The target is an HNH nuclease domain-containing protein from Mycoplasmatota, possibly a single domain of it.

Target sequence: MALINQKKAMEIWEFWLGNKTEDKDFAGRRIVKSAYNVRNSVCGWNIDHLIPITKGGKTTYGNCYPINIKTNEIKADQTTWTDNNTRWQVQKIEPTEYENSDGSTSLVKTYNYIPIDQD

Starting minibinder sequence: SLAARRRRRRLRRVARFRRLLARHPDVSSQSKRILIYLVPKALRAQDGESSSDSDGSGESAAAVFRRMRRFASKLPESASEEVSAFLRRVQ

This is the structural model for those sequences.
Amino acid sequence: MALINQKKAMEIWEFWLGNKTEDKDFAGRRIVKSAYNVRNSVCGWNIDHLIPITKGGKTTYGNCYPINIKTNEIKADQTTWTDNNTRWQVQKIEPTEYENSDGSTSLVKTYNYIPIDQD
Amino acid sequence: SLAARRRRRRLRRVARFRRLLARHPDVSSQSKRILIYLVPKALRAQDGESSSDSDGSGESAAAVFRRMRRFASKLPESASEEVSAFLRRVQ
């Protein structure tokens, strides 16, 4: 299983965030594009596999999203967890369609971090 | 048909919601993705229609609206107010 390298991480960033140089992840933690894998930064980020590789998750745009390193450490390999006073669950959502560089179209299973009830 | 009329109304409400979110660049891209997923789900449940069969199907409209309201309360202030107002209008 190959780790995501910087080139792939930037492709995933651009796919979801376009030309933005910063944003916040689903839990509200800052992410800055130039801080990829900068673990000693409050805005460092890496790529999360929403469904973990060990549970059959694939490295696709629908299963990969940039999140703050602390957010990733809290989520770890969980598909239901608590962060920032919110209960989160990975849920399948509508598939994502996108155009490849050769003009063809891809349709990929897509997941998202969905807030669920705590109580 | 009645079902087709409900679907068209739902699609208009979703389109209006997308325009609402577009007016708030201070809301993160991921927060917008979450809400754009939840609003149609809640409206379909309210109309008595099945959602996707693999993603928490069977959740009541009230439960989805409650989750959306809780999430909306954590958005930047002006977005939180507008999203909450939208949710009150369509529920």

All structures and binding effects described here were predicted by computation, and none was measured.

## Design 1: Tyr37Leu

The binder's Tyr37, in helix 2, lay against the target's Ile93 and Ile114. With leucine there, the design scored far below the baseline, which was the starting sequence. No reliable binding mode was predicted. Leucine is hydrophobic too, so its shape or shorter reach may have fitted this patch poorly.

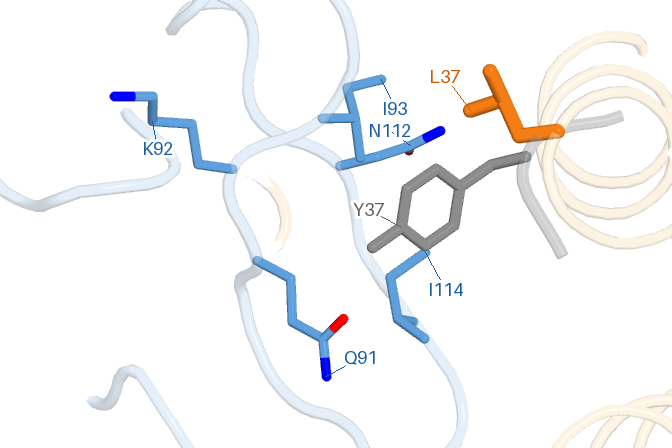
Tyr37Leu near the target's Ile93 and Ile114, with the old side chain in gray, the new one in orange and target residues in blue. In every panel, a dashed line is a polar contact in that particular model; the description keeps to bonds found in a majority of the models.

## Design 2: Val14Ile/Gly48Ser

Neither the binder's Val14, in helix 1, nor its loop residue Gly48 touched the target consistently. The pair of mutations scored far below the baseline. The binder's placement became uncertain, which the contacts did not explain, and neither mutation could be singled out.

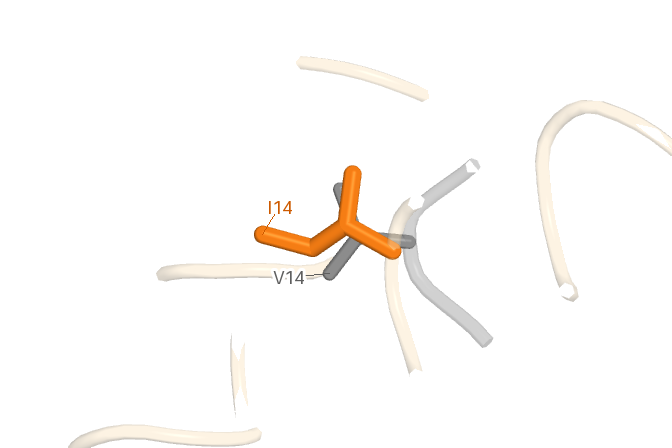
Val14Ile, with the variant overlaid on the baseline's pose and no target residue close enough to draw.

## Design 3: Arg67Tyr

Arg67, in the binder's helix 3, hydrogen-bonded to the backbone of the target's Pro115 and rested on Ile116 and Asp117. Tyrosine scored far below the baseline. The complex could not be modelled with confidence, perhaps because a broad, rigid ring could not follow the surface as a flexible chain could.

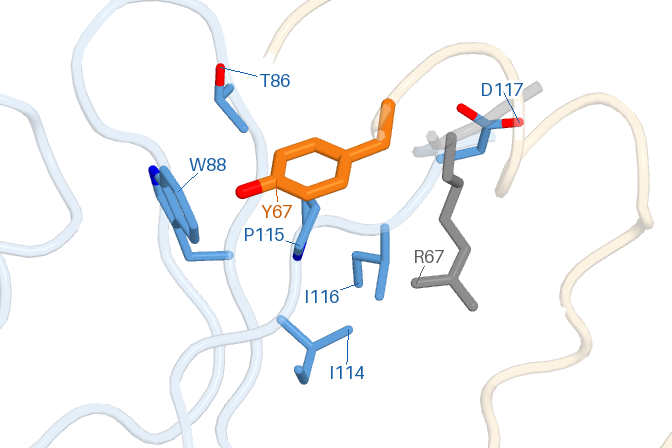
Arg67Tyr beside the target's Pro115, Ile116 and Asp117.

## Design 4: Ser29Thr/Ser31Gln

In the binder's helix 2, Ser29 hydrogen-bonded to the target's Lys20 and Asp23, while Ser31 had no regular partner. This design scored far above the baseline and replaced it.

Thr29 kept the hydrogen bonds and added packing against the target's Leu17. Gln31 grazed the target's Phe26 and Gly28, and the binder's Ser28 gained a hydrogen bond to the backbone of target Lys24. Threonine plausibly helped by adding a methyl group while keeping the hydroxyl, but neither mutation was tested alone.

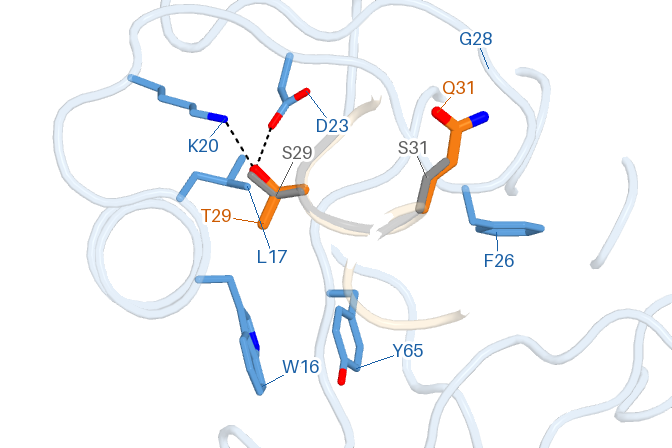
Ser29Thr/Ser31Gln with the target's Leu17, Lys20, Asp23, Phe26 and Gly28.

## Design 5: Lys74Tyr

The binder's Lys74, in helix 3, hydrogen-bonded to the target's Thr86 and the backbone of Asn85. The mutation left the design far below the baseline. Tyr74 still bonded to Thr86 and packed against it and Trp88, but the Asn85 bond was gone. The binder's Ile34 also lost contact with target Trp88, and its Arg67 with Asp117, suggesting that the ring disturbed neighboring packing.

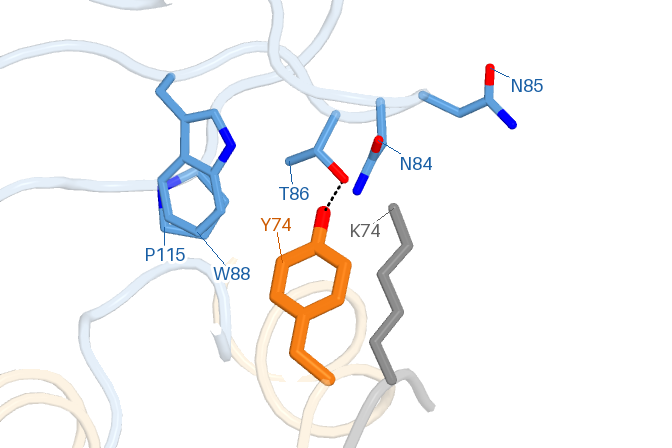
Lys74Tyr near the target's Asn85, Thr86 and Trp88.

## Design 6: Arg44Lys

Arg44, in the binder's helix 2, made no lasting contact with the target. Even so, lysine scored below the baseline. It kept the charge and likewise found no partner, so the contacts left the drop unexplained.

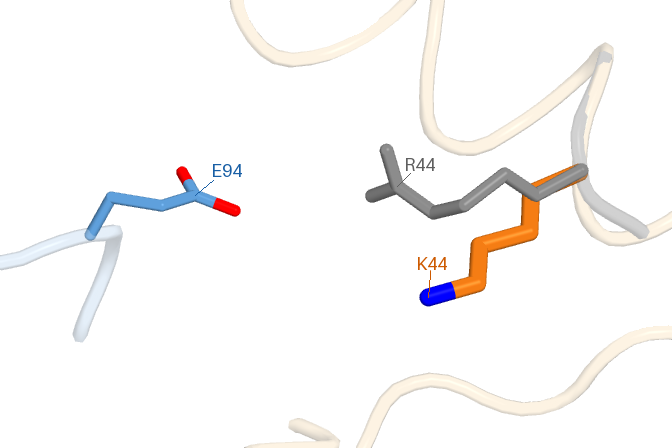
Arg44Lys and the target's Glu94.

## Design 7: Arg70Lys

The binder's Arg70, in helix 3, had no consistent target partner at this stage. With lysine the design scored about level with the baseline, which stayed in place. Lys70 gained a hydrogen bond to the backbone of the target's Asn85 while the binder's Lys74 lost its own, probably an even trade.

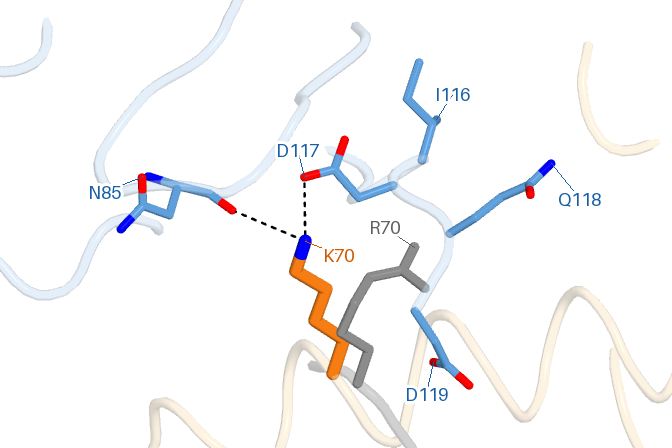
Arg70Lys near the target's Asn85 and Asp117.

## Design 8: Arg33Trp

Arg33, in the binder's helix 2, packed against the target's Trp16 and Tyr65 and hydrogen-bonded to Tyr65. Tryptophan brought the design below the baseline. It touched both aromatic residues but made no hydrogen bond, suggesting that arginine's polar tip contributed alongside its carbon chain.

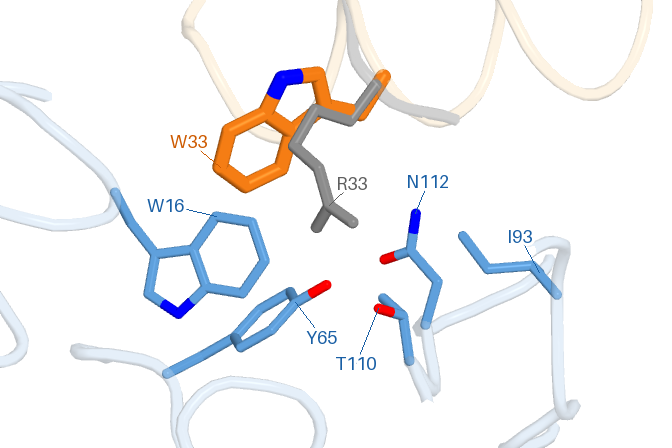
Arg33Trp beside the target's Trp16 and Tyr65.

## Design 9: Arg70Glu/Phe71Leu

In the binder's helix 3, Arg70 lacked a steady partner, while Phe71 sat against the target's Trp88 and Pro115. Together the mutations scored far below the baseline.

Neither new residue held a target contact. The binder's Arg67 shifted its packing from target Asp117 to Pro115, and its Lys74 lost the bond to Asn85. Losing the aromatic ring and placing a negative charge near Asp117 were both plausible costs, which this design could not separate.

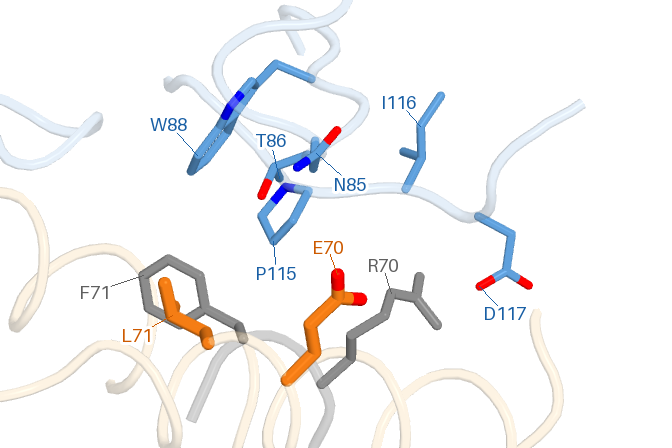
Arg70Glu/Phe71Leu with the target's Trp88, Pro115 and Asp117.

## Design 10: Arg33Met

This mutation again replaced the binder arginine that lay on the target's Trp16 and Tyr65 and bonded to the latter. The result scored below the baseline. Methionine, like tryptophan, preserved the packing without the hydrogen bond, so the loss seemed tied to the charged, bonding tip more than to size.

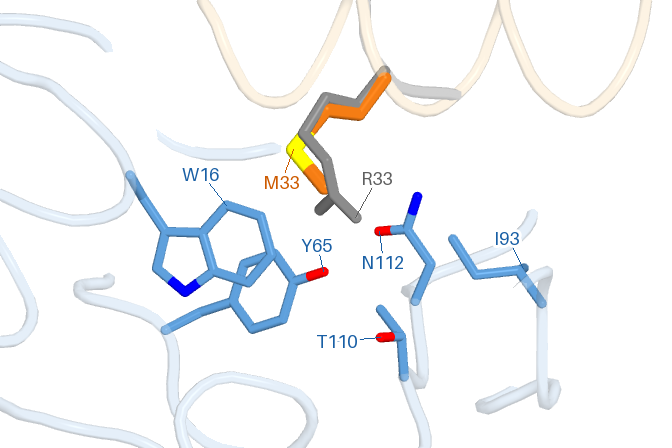
Arg33Met beside the target's Trp16 and Tyr65.

## Design 11: Arg67Leu

The binder's Arg67 still bonded to the backbone of the target's Pro115 and touched Ile116 and Asp117. Leucine scored roughly even with the baseline and was not carried forward. It packed against all three residues, although the binder's Lys74 lost its bond to target Asn85. Aliphatic packing apparently made up for the missing hydrogen bond, so tyrosine's earlier result more likely reflected shape than lost charge.

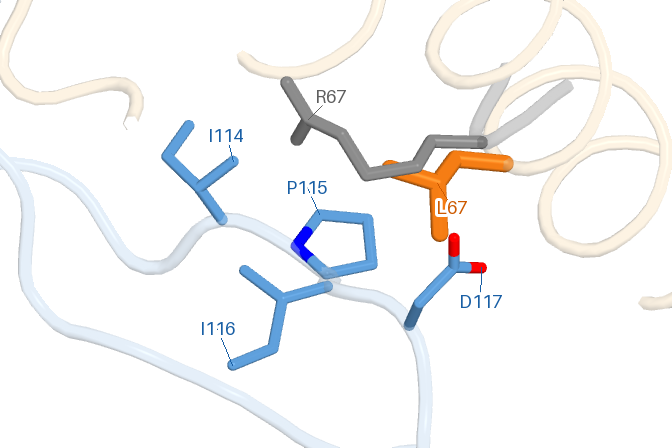
Arg67Leu against the target's Pro115, Ile116 and Asp117.

## Design 12: Tyr37Arg

Here arginine replaced the binder tyrosine that covered the target's Ile93 and Ile114. The design fell far below the baseline. Arg37 kept contact with Ile93 and formed a salt bridge to the target's Glu94, but left Ile114. An exposed charge pair was probably poor compensation for the lost hydrophobic packing.

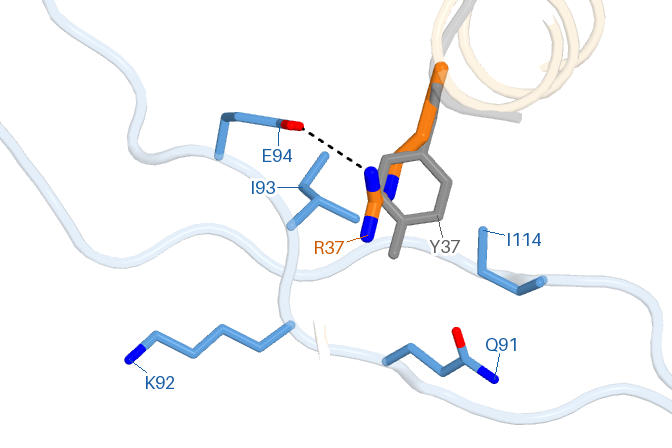
Tyr37Arg near the target's Ile93, Glu94 and Ile114.

## Design 13: Tyr37Ile

The same binder tyrosine, resting on the target's Ile93 and Ile114, was changed to isoleucine. This design scored above the baseline and took its place.

Ile37 retained both contacts and added the target's Asn112, to which the binder's Arg33 now hydrogen-bonded. Isoleucine branches closer to the backbone than leucine and may have fitted the patch more snugly, though leucine had been tested on an earlier baseline.

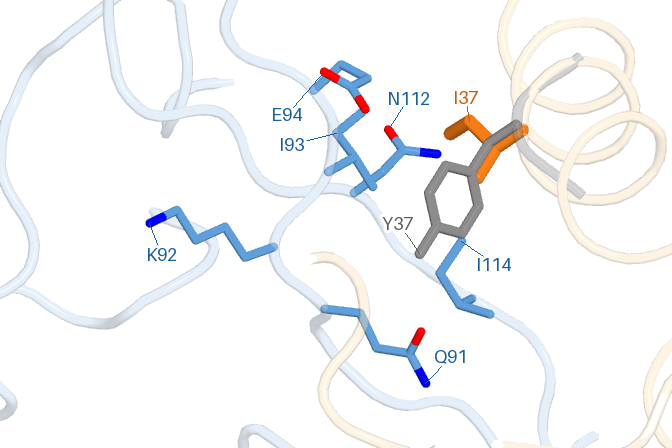
Tyr37Ile with the target's Ile93, Asn112 and Ile114.

## Design 14: Arg6His/Ile37Thr

The binder's Arg6, in helix 1, had no regular target contact, while Ile37 packed against the target's Ile93, Asn112 and Ile114. The double mutation scored below the baseline.

His6 made no steady contact either. Thr37 hydrogen-bonded to Asn112 and kept Ile114 but lost Ile93. The binder's Arg33 and Ile34 gained contacts with target Tyr65 and Phe26, respectively, and its Lys74 lost the bond to Asn85. Reduced hydrophobic coverage was a likely cause, although His6 could have contributed.

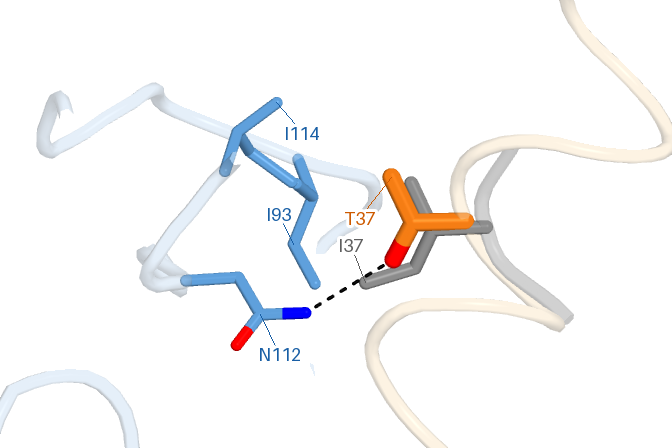
Ile37Thr near the target's Ile93, Asn112 and Ile114.

## Design 15: Lys41Arg

Lys41, in the binder's helix 2, only brushed the target's Gln91. Arginine lifted the design above the baseline and was carried forward. Arg41 hydrogen-bonded to Gln91, probably helped by its longer reach and additional donor groups. A like-charge approach between the binder's Glu59 and the target's Asp117 also disappeared.

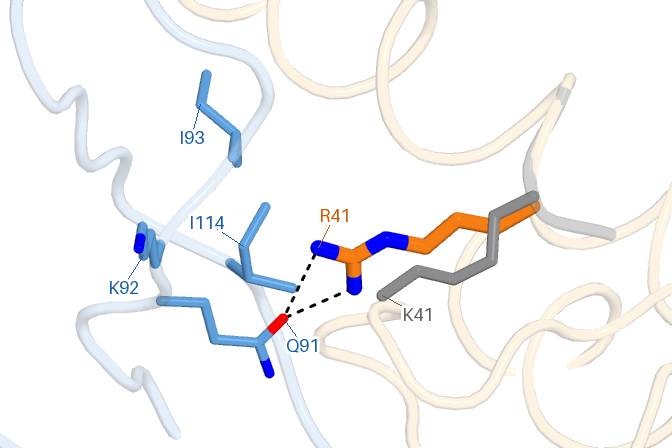
Lys41Arg beside the target's Gln91.

## Design 16: Ile34Arg

The binder's Ile34, in helix 2, nestled against the target's Trp88 and Pro115. With arginine, the design scored far below the baseline. No dependable pose emerged, consistent with forcing a long, charged side chain into a hydrophobic site.

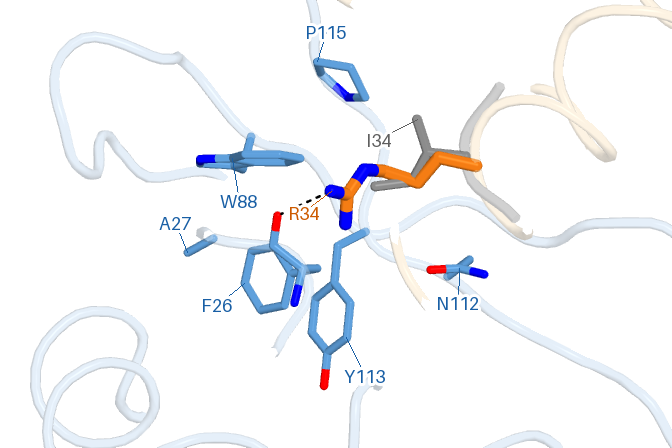
Ile34Arg near the target's Phe26, Trp88 and Pro115.

## Design 17: Arg33Met

On the current baseline, the binder's Arg33 packed against the target's Trp16 and hydrogen-bonded to Asn112. Methionine once more scored below the baseline. It touched the target's Trp16 and Tyr65 but made no hydrogen bond, suggesting that arginine's tip mattered with either bonding partner.

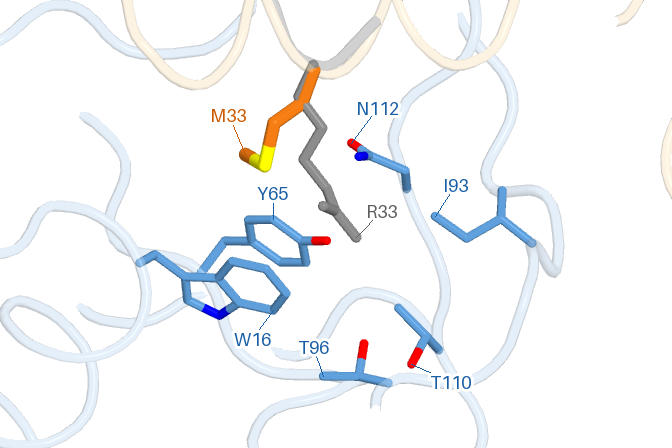
Arg33Met with the target's Trp16, Tyr65 and Asn112.

## Design 18: Arg41Gln

The binder's Arg41 hydrogen-bonded to the target's Gln91. Changing it to glutamine put the design far below the baseline. Gln41 held no target contact. Although able to form hydrogen bonds, it was probably too short here, and the lost positive charge may also have mattered.

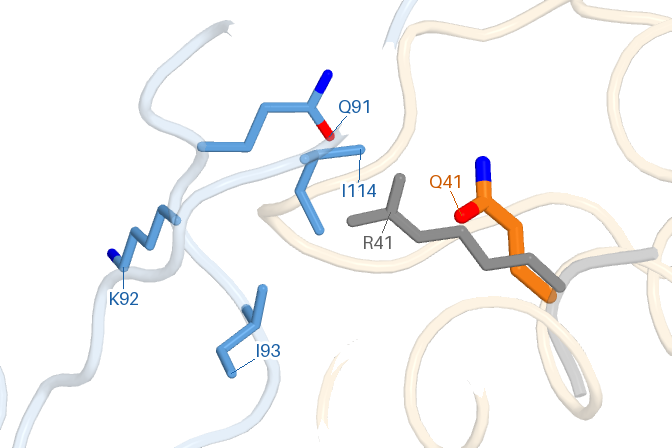
Arg41Gln near the target's Gln91.

## Design 19: Lys74Arg

The binder's Lys74 now hydrogen-bonded only to the target's Thr86. Arginine scored about the same as the baseline, so lysine was retained. Arg74 bonded instead to the backbone of the target's Asn84, suggesting that either flexible, basic side chain could find a partner along this polar edge.

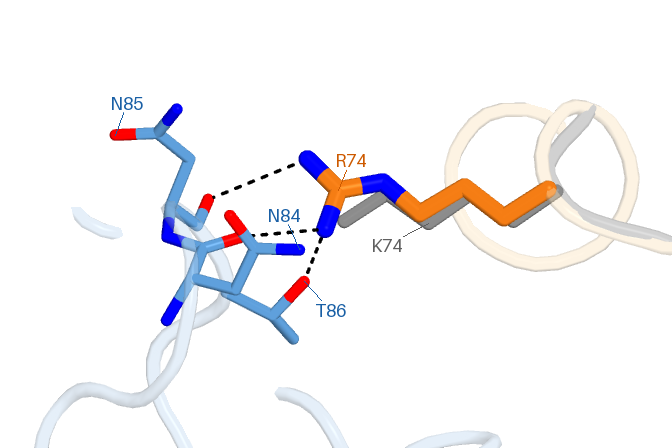
Lys74Arg near the target's Asn84, Asn85 and Thr86.

## Final design

The best design was Design 15, carrying Ser29Thr/Ser31Gln/Tyr37Ile/Lys41Arg. It scored far above the starting sequence, with a confidently predicted interface.

Final sequence: SLAARRRRRRLRRVARFRRLLARHPDVSTQQKRILIILVPRALRAQDGESSSDSDGSGESAAAVFRRMRRFASKLPESASEEVSAFLRRVQ

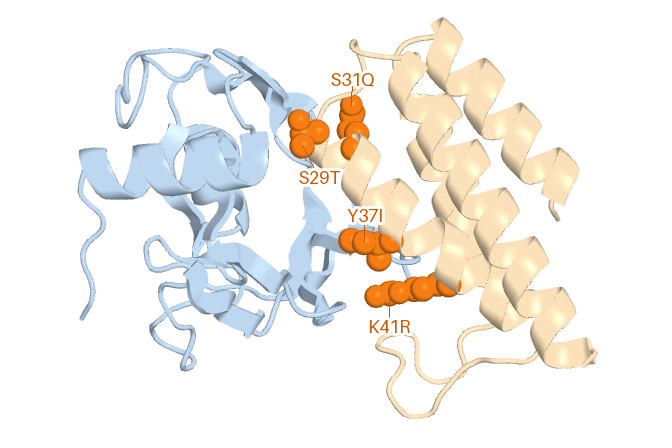
The final complex, with the target in pale blue, the binder in pale orange and side chains that differ from the start as orange spheres.

## What the predictions favored

Binder helices 2 and 3 carried the modelled interface. At its hydrophobic center, the predictions favored Ile34 and Phe71 against the target's Trp88 and Pro115, and Ile37 against its Ile93, Asn112 and Ile114. The binder's Leu38 also touched Pro115 but was never varied, and Phe71 was changed only in a pair.

At the start of helix 2, the favored combination was Thr29 with Gln31, the threonine supplying a hydroxyl for the target's Lys20 and Asp23 and a methyl for Leu17. The binder's Ser28 and Gln30, both unvaried, contacted target Lys24 and the Asp25, Phe26 and Tyr65 patch, respectively.

Around the center, the predictions favored long, basic hydrogen-bond donors: Arg33 toward the target's Asn112 or Tyr65, Arg41 toward Gln91, and lysine or arginine at 74 toward the Asn84 to Thr86 stretch. Binder position 67 accepted arginine or leucine, and Arg66 and Arg70 formed salt bridges with target Asp117 in the final model.

The predictions disfavored arginine at binder positions 34 and 37, leucine at 37, tyrosine at 67 or 74, methionine or tryptophan at 33, and glutamine at 41. Even conservative mutations at residues without steady target contacts, such as Arg44Lys, could lower predicted binding.